# Side-chain swaps in an antibody against a Tannerellaceae monooxygenase

The surface covered by this antibody Fv is largely helical and lies toward the C-terminus of the target, an antibiotic biosynthesis monooxygenase from Tannerellaceae, reaching an adjoining loop and strand. All structures here are predictions, and the binding outcomes are computed from their interfaces rather than measured.

Target sequence: MTSCNGNAQPAEQTETKEAPAPKKEKKTIVCRAVVKDGQQAAFTEVAHKLVEATRQEPGNVSYNLYQSPFDSTMFIFYEEYKDEAAFNAHANSEHFKAFSSAIPDMLAEELNIEQF

Starting antibody: VH: QVQLVQSGAEVKKPGASVKVSCKASGYKFTGYDINWVRQAPGQGLEWIGVINIKLGLTWLDQKFKDRVTITVDKSTSTAYMELSSLRSEDTAVYYCARLDIKPYAMDYWGQGTLVTVSS VL: EIVLTQSPATLSLSPGERATLSCRASESLDALGFTFMNWFQQKPGQPPKLLIHAGSKLHSGVPSRFSGSGSGTDFTLTISSLEPEDFAVYFCQQDKSDSLTFGGGTKVEIK

Co-folded model of the target and the binder:
């Protein structure tokens, strides 16, 4: 299982071998996480480090984490990158890898990742 | 059981290309990255690159970026690595390996494909 | 590029002896509370086999005589009492950077 910035995207567009849309277009990611009850603080701690490090990437436009006010186990990352290459660099960063390694035991279900 | 089965040995001339296949079974193919690693005879291990299969994103070691193409065919659960402009120093066993995120490590490897480049 | 330097290159020991293998990284392999160091065993004609991940965590199915320790730049693989099947080459490997690298290997051979 990969993190919300990795390869776990069950609602992704039609699978093809073709290259995605033009590489210079802004890349927007919405990653939804549901954590195990009692893991919200641990998840937020590691996620906060990821947010801070990601915002320092030259290709990151924005990176924000939100928690549902009605269900504290539900979180959304809203992420914007200058282009696909910038997102790929994020996905190969040490802070992304560290986050990805920390979270699997905290998650109640697989991450839902949507690309726009 | 998780299994990665690679294509057979290849003998090539300098300047040619080789395409090695890696057929995965026993797990959700799109849920894991595939890495390629090579080992020259009697030498250590050298990482070539990785493909994030779900997203179709590749990352290559800089020394290979102009000569290697990594692709997948999701319908056959098969990854491919193509190395072009072969030189004698490309003689090696080429491995594919699955990368898991827990453990964050290459946990299952193919049996290896010997590529021999000679004139 | 993170360079991994293994020592010794060859370790000649008898069954039942303790093996201590060193790996040094050119920069810290710790990031955000995680250690990006793995250890592999390789026997002739076989692919590498994962032994240790995250610096010290034993991979599923690996005998408890194997252990990994260390942090930052200095790492050790220990085999507490060598079995005949443990005579092999051992590689350290890092995946912290965007270009994964391996150490040169330590060959553990029978004295």

Numbering is sequential along each chain. Antibody residues are labelled heavy or light, and the residues they contact belong to the target. Each design is built on and compared with the template, the best design so far.

## Light F36Y

Light F36, in CDR-L1, rests against target K97 and A98. With tyrosine there, predicted affinity decreases sharply. The complex cannot be modelled reliably, but since the swap adds only a hydroxyl, the site may lack room or a partner for a polar group.

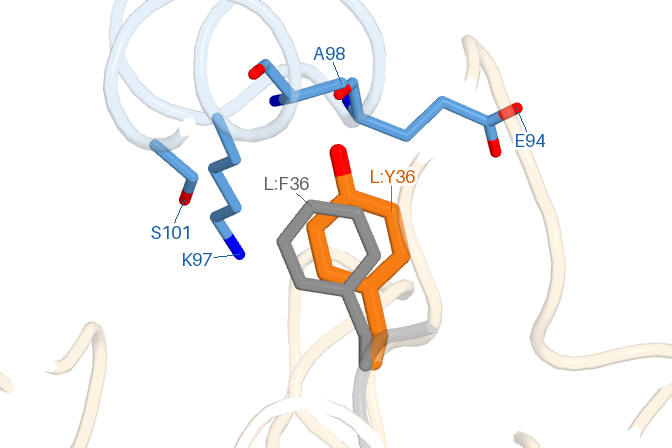
Light F36Y, overlaid on the template pose near target E94, K97, A98 and S101, with the old side chain gray, the new one orange and target residues blue. The close-ups each come from a single predicted structure, whose polar contacts are dashed; some don't hold up in repeat predictions, and the text doesn't count them.

## Heavy D100S

Heavy D100, in CDR-H3, only grazes target M1. The serine design is predicted to bind much worse, and its placement is uncertain. So marginal a contact does not explain this; the aspartate may instead support the shape of its own loop.

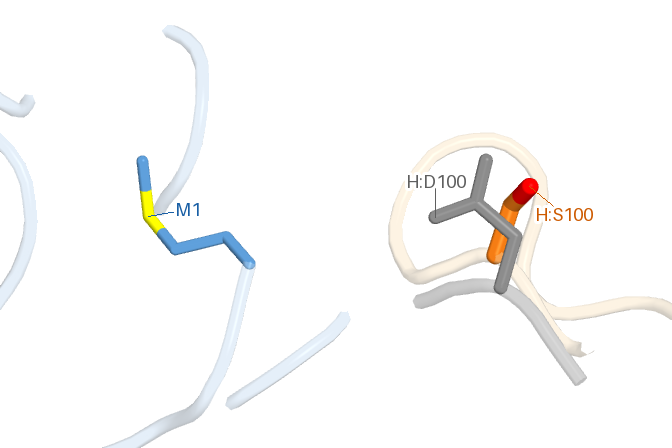
Heavy D100S beside target M1.

## Heavy W59I/light L32I

Heavy W59 covers target N88, A89 and N92, while light L32 meets K49, H95 and A98. The predicted effect of making both isoleucine is strongly negative. No dependable pose emerges, and either the lost ring or the branching closer to the backbone could be responsible.

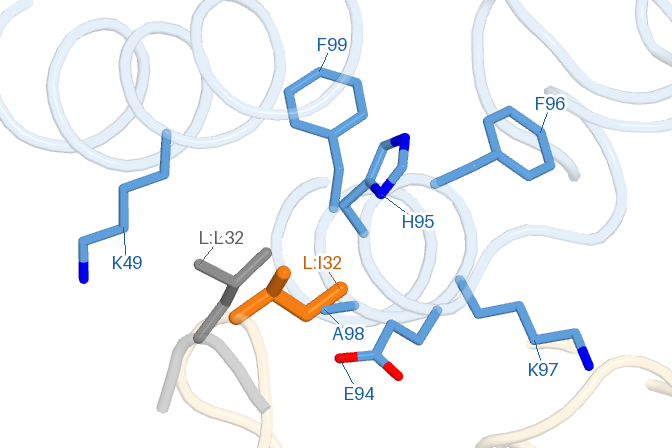
Light L32I, overlaid on the template pose near target K49, H95 and A98.

## Heavy T58S/light K96H

Heavy T58 hydrogen-bonds through its backbone to target N88, and light K96 forms a salt bridge with E94. The pair is predicted to be very harmful, leaving the binding mode unresolved. Histidine is shorter than lysine and mostly uncharged, which may suit E94 poorly, but the swaps cannot be separated.

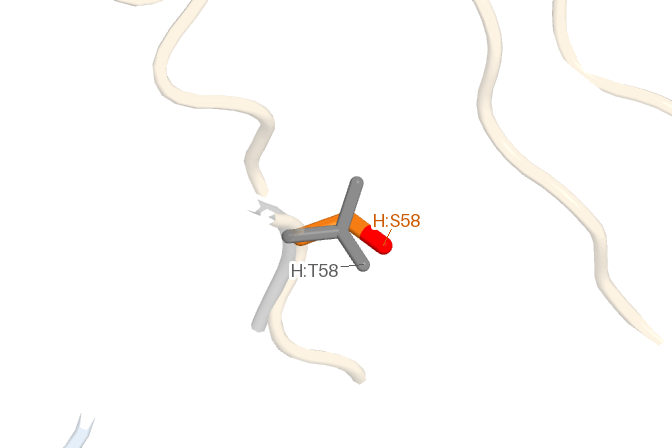
Heavy T58S, overlaid on the template pose, with no target residue close enough to draw.

## Heavy D100Y/light L100I

Heavy D100 brushes target M1, and light L100 brushes K97. Predicted affinity falls steeply, and the model settles on no trustworthy arrangement. As with D100S, removing the aspartate may disturb CDR-H3, although the light swap could also contribute.

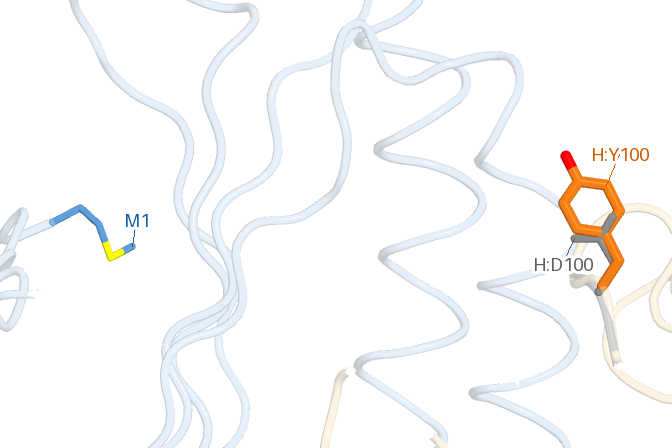
Heavy D100Y beside target M1.

## Light F34W/S97F

Light F34 lies against target A98 and S101, and the light S97 backbone bonds to K97. This design is predicted to bind far worse. Its geometry is unreliable, so crowding by one or both larger side chains remains a guess.

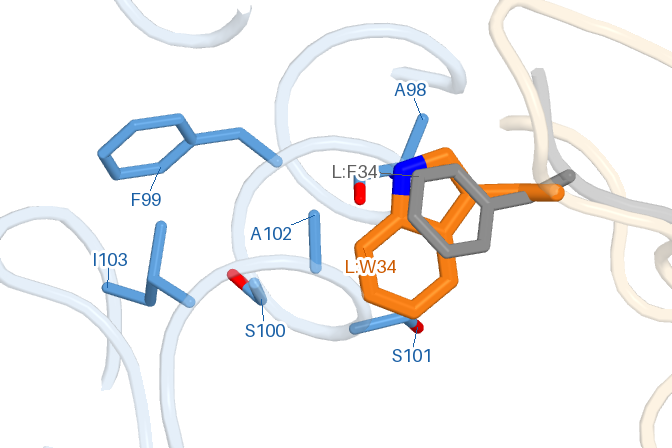
Light F34W, overlaid on the template pose near target A98, S101 and A102.

## Heavy I101Y

Heavy I101, in CDR-H3, contacts target M1, T2 and P104. With tyrosine, predicted affinity increases, and this design becomes the template. The pose shifts, and the ring keeps M1 and T2 while trading P104 for F96 and S100. Its longer reach plausibly lets it settle against the helix.

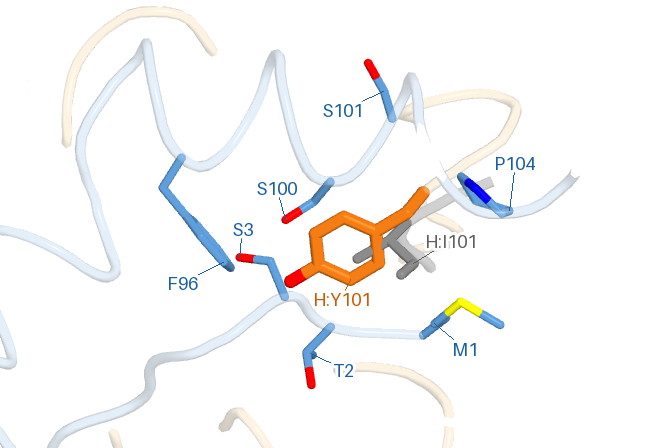
Heavy I101Y among target M1, T2, F96, S100 and P104.

## Heavy Y101K/light L32M

In the template, heavy Y101 touches target M1, T2, F96 and S100, and light L32 touches H95 and A98. The pair is predicted to be harmless but no better, and is not carried forward.

In a shifted pose, the lysine retains only S100, while the methionine adds K49. Heavy L55 gains a backbone bond to Q115, and heavy T71 reaches E15. Gains may offset losses, or both positions may simply accept long, flexible side chains.

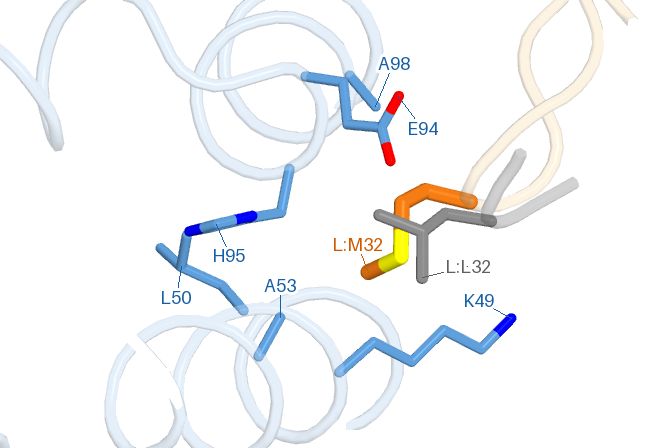
Light L32M near target K49, H95 and A98.

## Light D98Y

Light D98, in CDR-L3, sits against target N92. The predicted effect of tyrosine is negative, so the template stands.

The ring touches N92 and K97, heavy W59 moves from A89 to A91, and light K96 gains a backbone bond to K97. However, the backbone bonds from heavy T58 to N88 and light S97 to K97 disappear. In this setting, accommodating the ring seems to unsettle its neighbours.

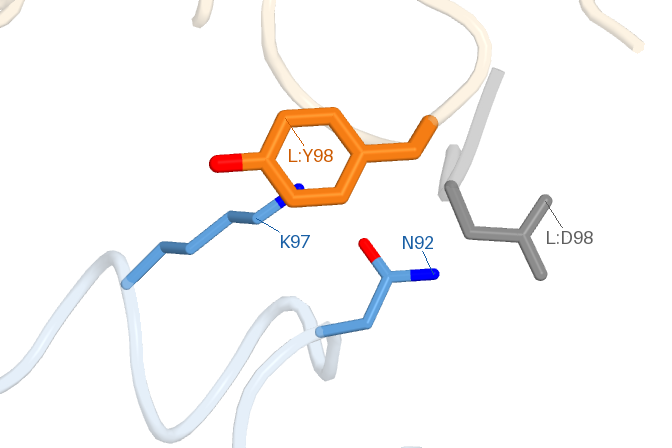
Light D98Y beside target N92 and K97.

## Light A31F

Light A31, in CDR-L1, makes only glancing contact with target E94. The phenylalanine design is predicted to bind worse. The ring lies against E94 and H95, but the pose moves, suggesting that its bulk displaces an otherwise suitable fit.

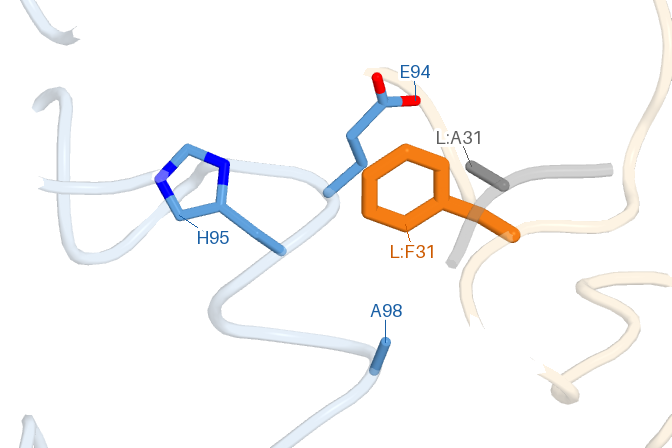
Light A31F near target E94, H95 and A98.

## Light D95W

Light D95, in CDR-L3, makes a backbone hydrogen bond to target K97. Tryptophan is predicted to be helpful and enters the template.

The bond survives, and the new residue also lies against K97. As the pose adjusts, light L32 gains E94 and light F34 gains A102, while light F36 loses K97. An indole ring suits both the hydrocarbon stem and the charge of lysine, which may explain the gain.

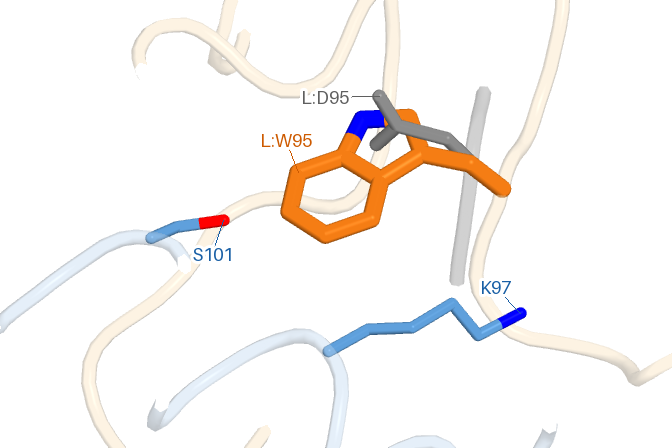
Light D95W beside target K97 and S101.

## Light K96L

Light K96 now contacts target E94, forms a salt bridge with it and bonds through its backbone to K97. Leucine brings a large decrease in predicted affinity.

It still touches E94, but both polar links are lost, the pose shifts and heavy W59 exchanges A89 for A91. The likely cost is their combined loss, with a nonpolar group left beside an acid.

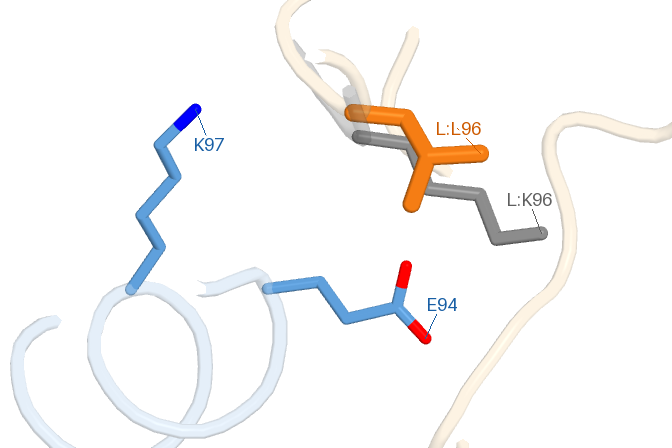
Light K96L beside target E94 and K97.

## Heavy K54D

Heavy K54, in CDR-H2, forms a salt bridge with target E110 in the template. Reversing the charge is predicted to be severely harmful. The pose changes and the aspartate contacts T2 instead, consistent with attraction to E110 turning into repulsion.

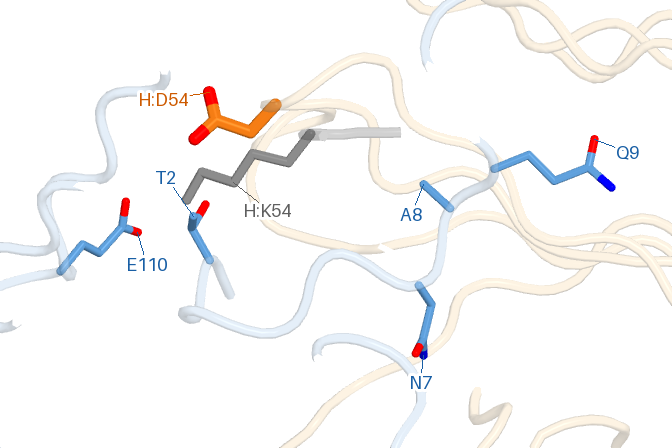
Heavy K54D near target T2, N7 and E110.

## Heavy Y104D/light F34L

Heavy Y104 leans on target K97, and light F34 spans A98, S101 and A102. The predicted effect is heavily negative, and no credible pose results. Each swap removes an aromatic ring from the same helix face, so lost coverage is a plausible cause, though neither can be singled out.

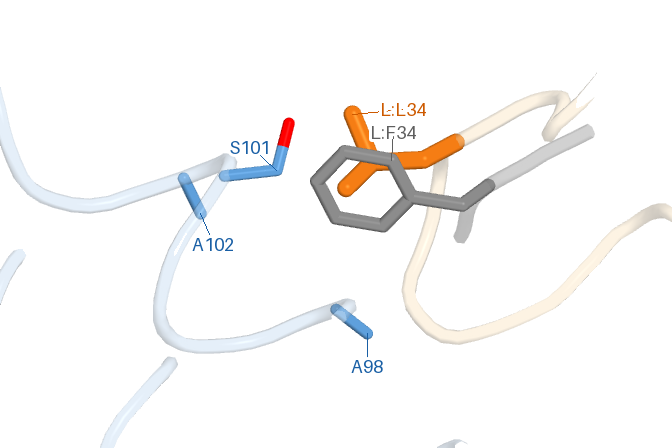
Light F34L near target A98, S101 and A102.

## Light S97G/D98Y

Light S97 bonds through its backbone to target K97, while light D98 now only skims N92 and K97. The design is predicted to bind better and becomes the template.

Glycine preserves the bond, and tyrosine spreads over A89, N92 and S93. Because D98Y alone lowered predicted affinity earlier, context evidently matters. Glycine may free the loop to place the ring, but light W95 has also arrived since then, so the credit cannot be assigned.

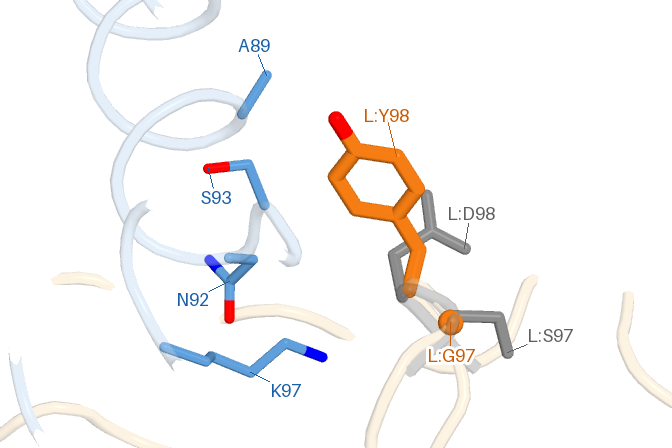
Light S97G/D98Y near target A89, N92, S93 and K97.

## Heavy T58P

Heavy T58 hydrogen-bonds through its backbone to target N88. With proline, predicted affinity is essentially unchanged, and the template is retained. The bond persists, presumably through the carbonyl since proline lacks an amide hydrogen, although light Y98 loses A89. The threonine side chain appears dispensable.

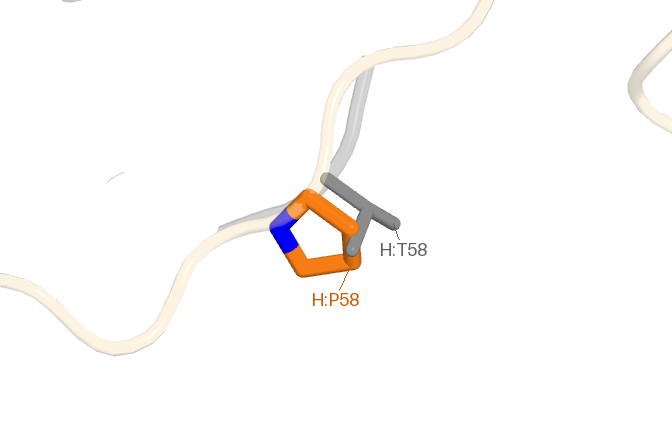
Heavy T58P, with no target residue close enough to draw.

## Light A31G

Light A31 lies just within reach of target E94. The predicted effect of glycine is neutral, and the template stays. The faint contact remains, while light K96 loses its salt bridge to E94. This suggests that the bridge alone does not account for the K96L result.

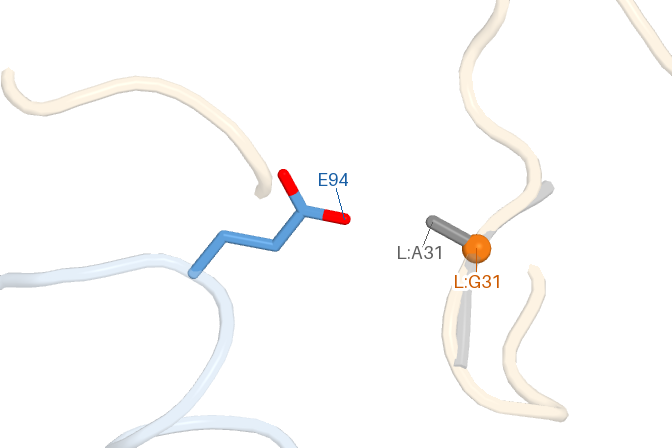
Light A31G beside target E94.

## The resulting antibody

The best design carries heavy I101Y and light D95W/S97G/D98Y. It is predicted to bind far better than the starting antibody, with a confidently modelled interface.

Final sequence: VH: QVQLVQSGAEVKKPGASVKVSCKASGYKFTGYDINWVRQAPGQGLEWIGVINIKLGLTWLDQKFKDRVTITVDKSTSTAYMELSSLRSEDTAVYYCARLDYKPYAMDYWGQGTLVTVSS VL: EIVLTQSPATLSLSPGERATLSCRASESLDALGFTFMNWFQQKPGQPPKLLIHAGSKLHSGVPSRFSGSGSGTDFTLTISSLEPEDFAVYFCQQWKGYSLTFGGGTKVEIK

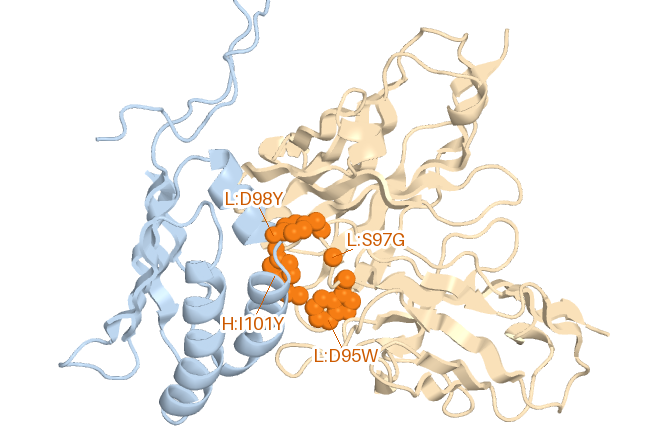
The whole final complex, with the target pale blue, the antibody pale orange and the side chains that differ from the start as orange spheres.

## What this target wants from a binder

The predictions favor aromatic coverage of the target helix from E94 to D105. Target K97 is central, flanked by light W95 and heavy Y104 and hydrogen-bonded by the CDR-L3 backbone. Light F34 covers A98, S101 and A102, light L32 and F36 meet E94, and heavy Y101 touches S100, where lysine may also serve.

Around target F87 to S93, the favored design offers nonpolar and aromatic surfaces from heavy L55, L57 and W59, plus light Y98 alongside G97 and W95. The acidic sites are met by lysines: heavy K28 and K54 at target E110, light K96 at E94 and heavy K102 at D105. The last of these and heavy K28 are untested, and several other positions are tested only in pairs.

The predictions argue against an acid at heavy 54, leucine at light 96, tyrosine at light 36 and a bulky ring at light 31. They also favor keeping heavy D100, even though it scarcely meets the target.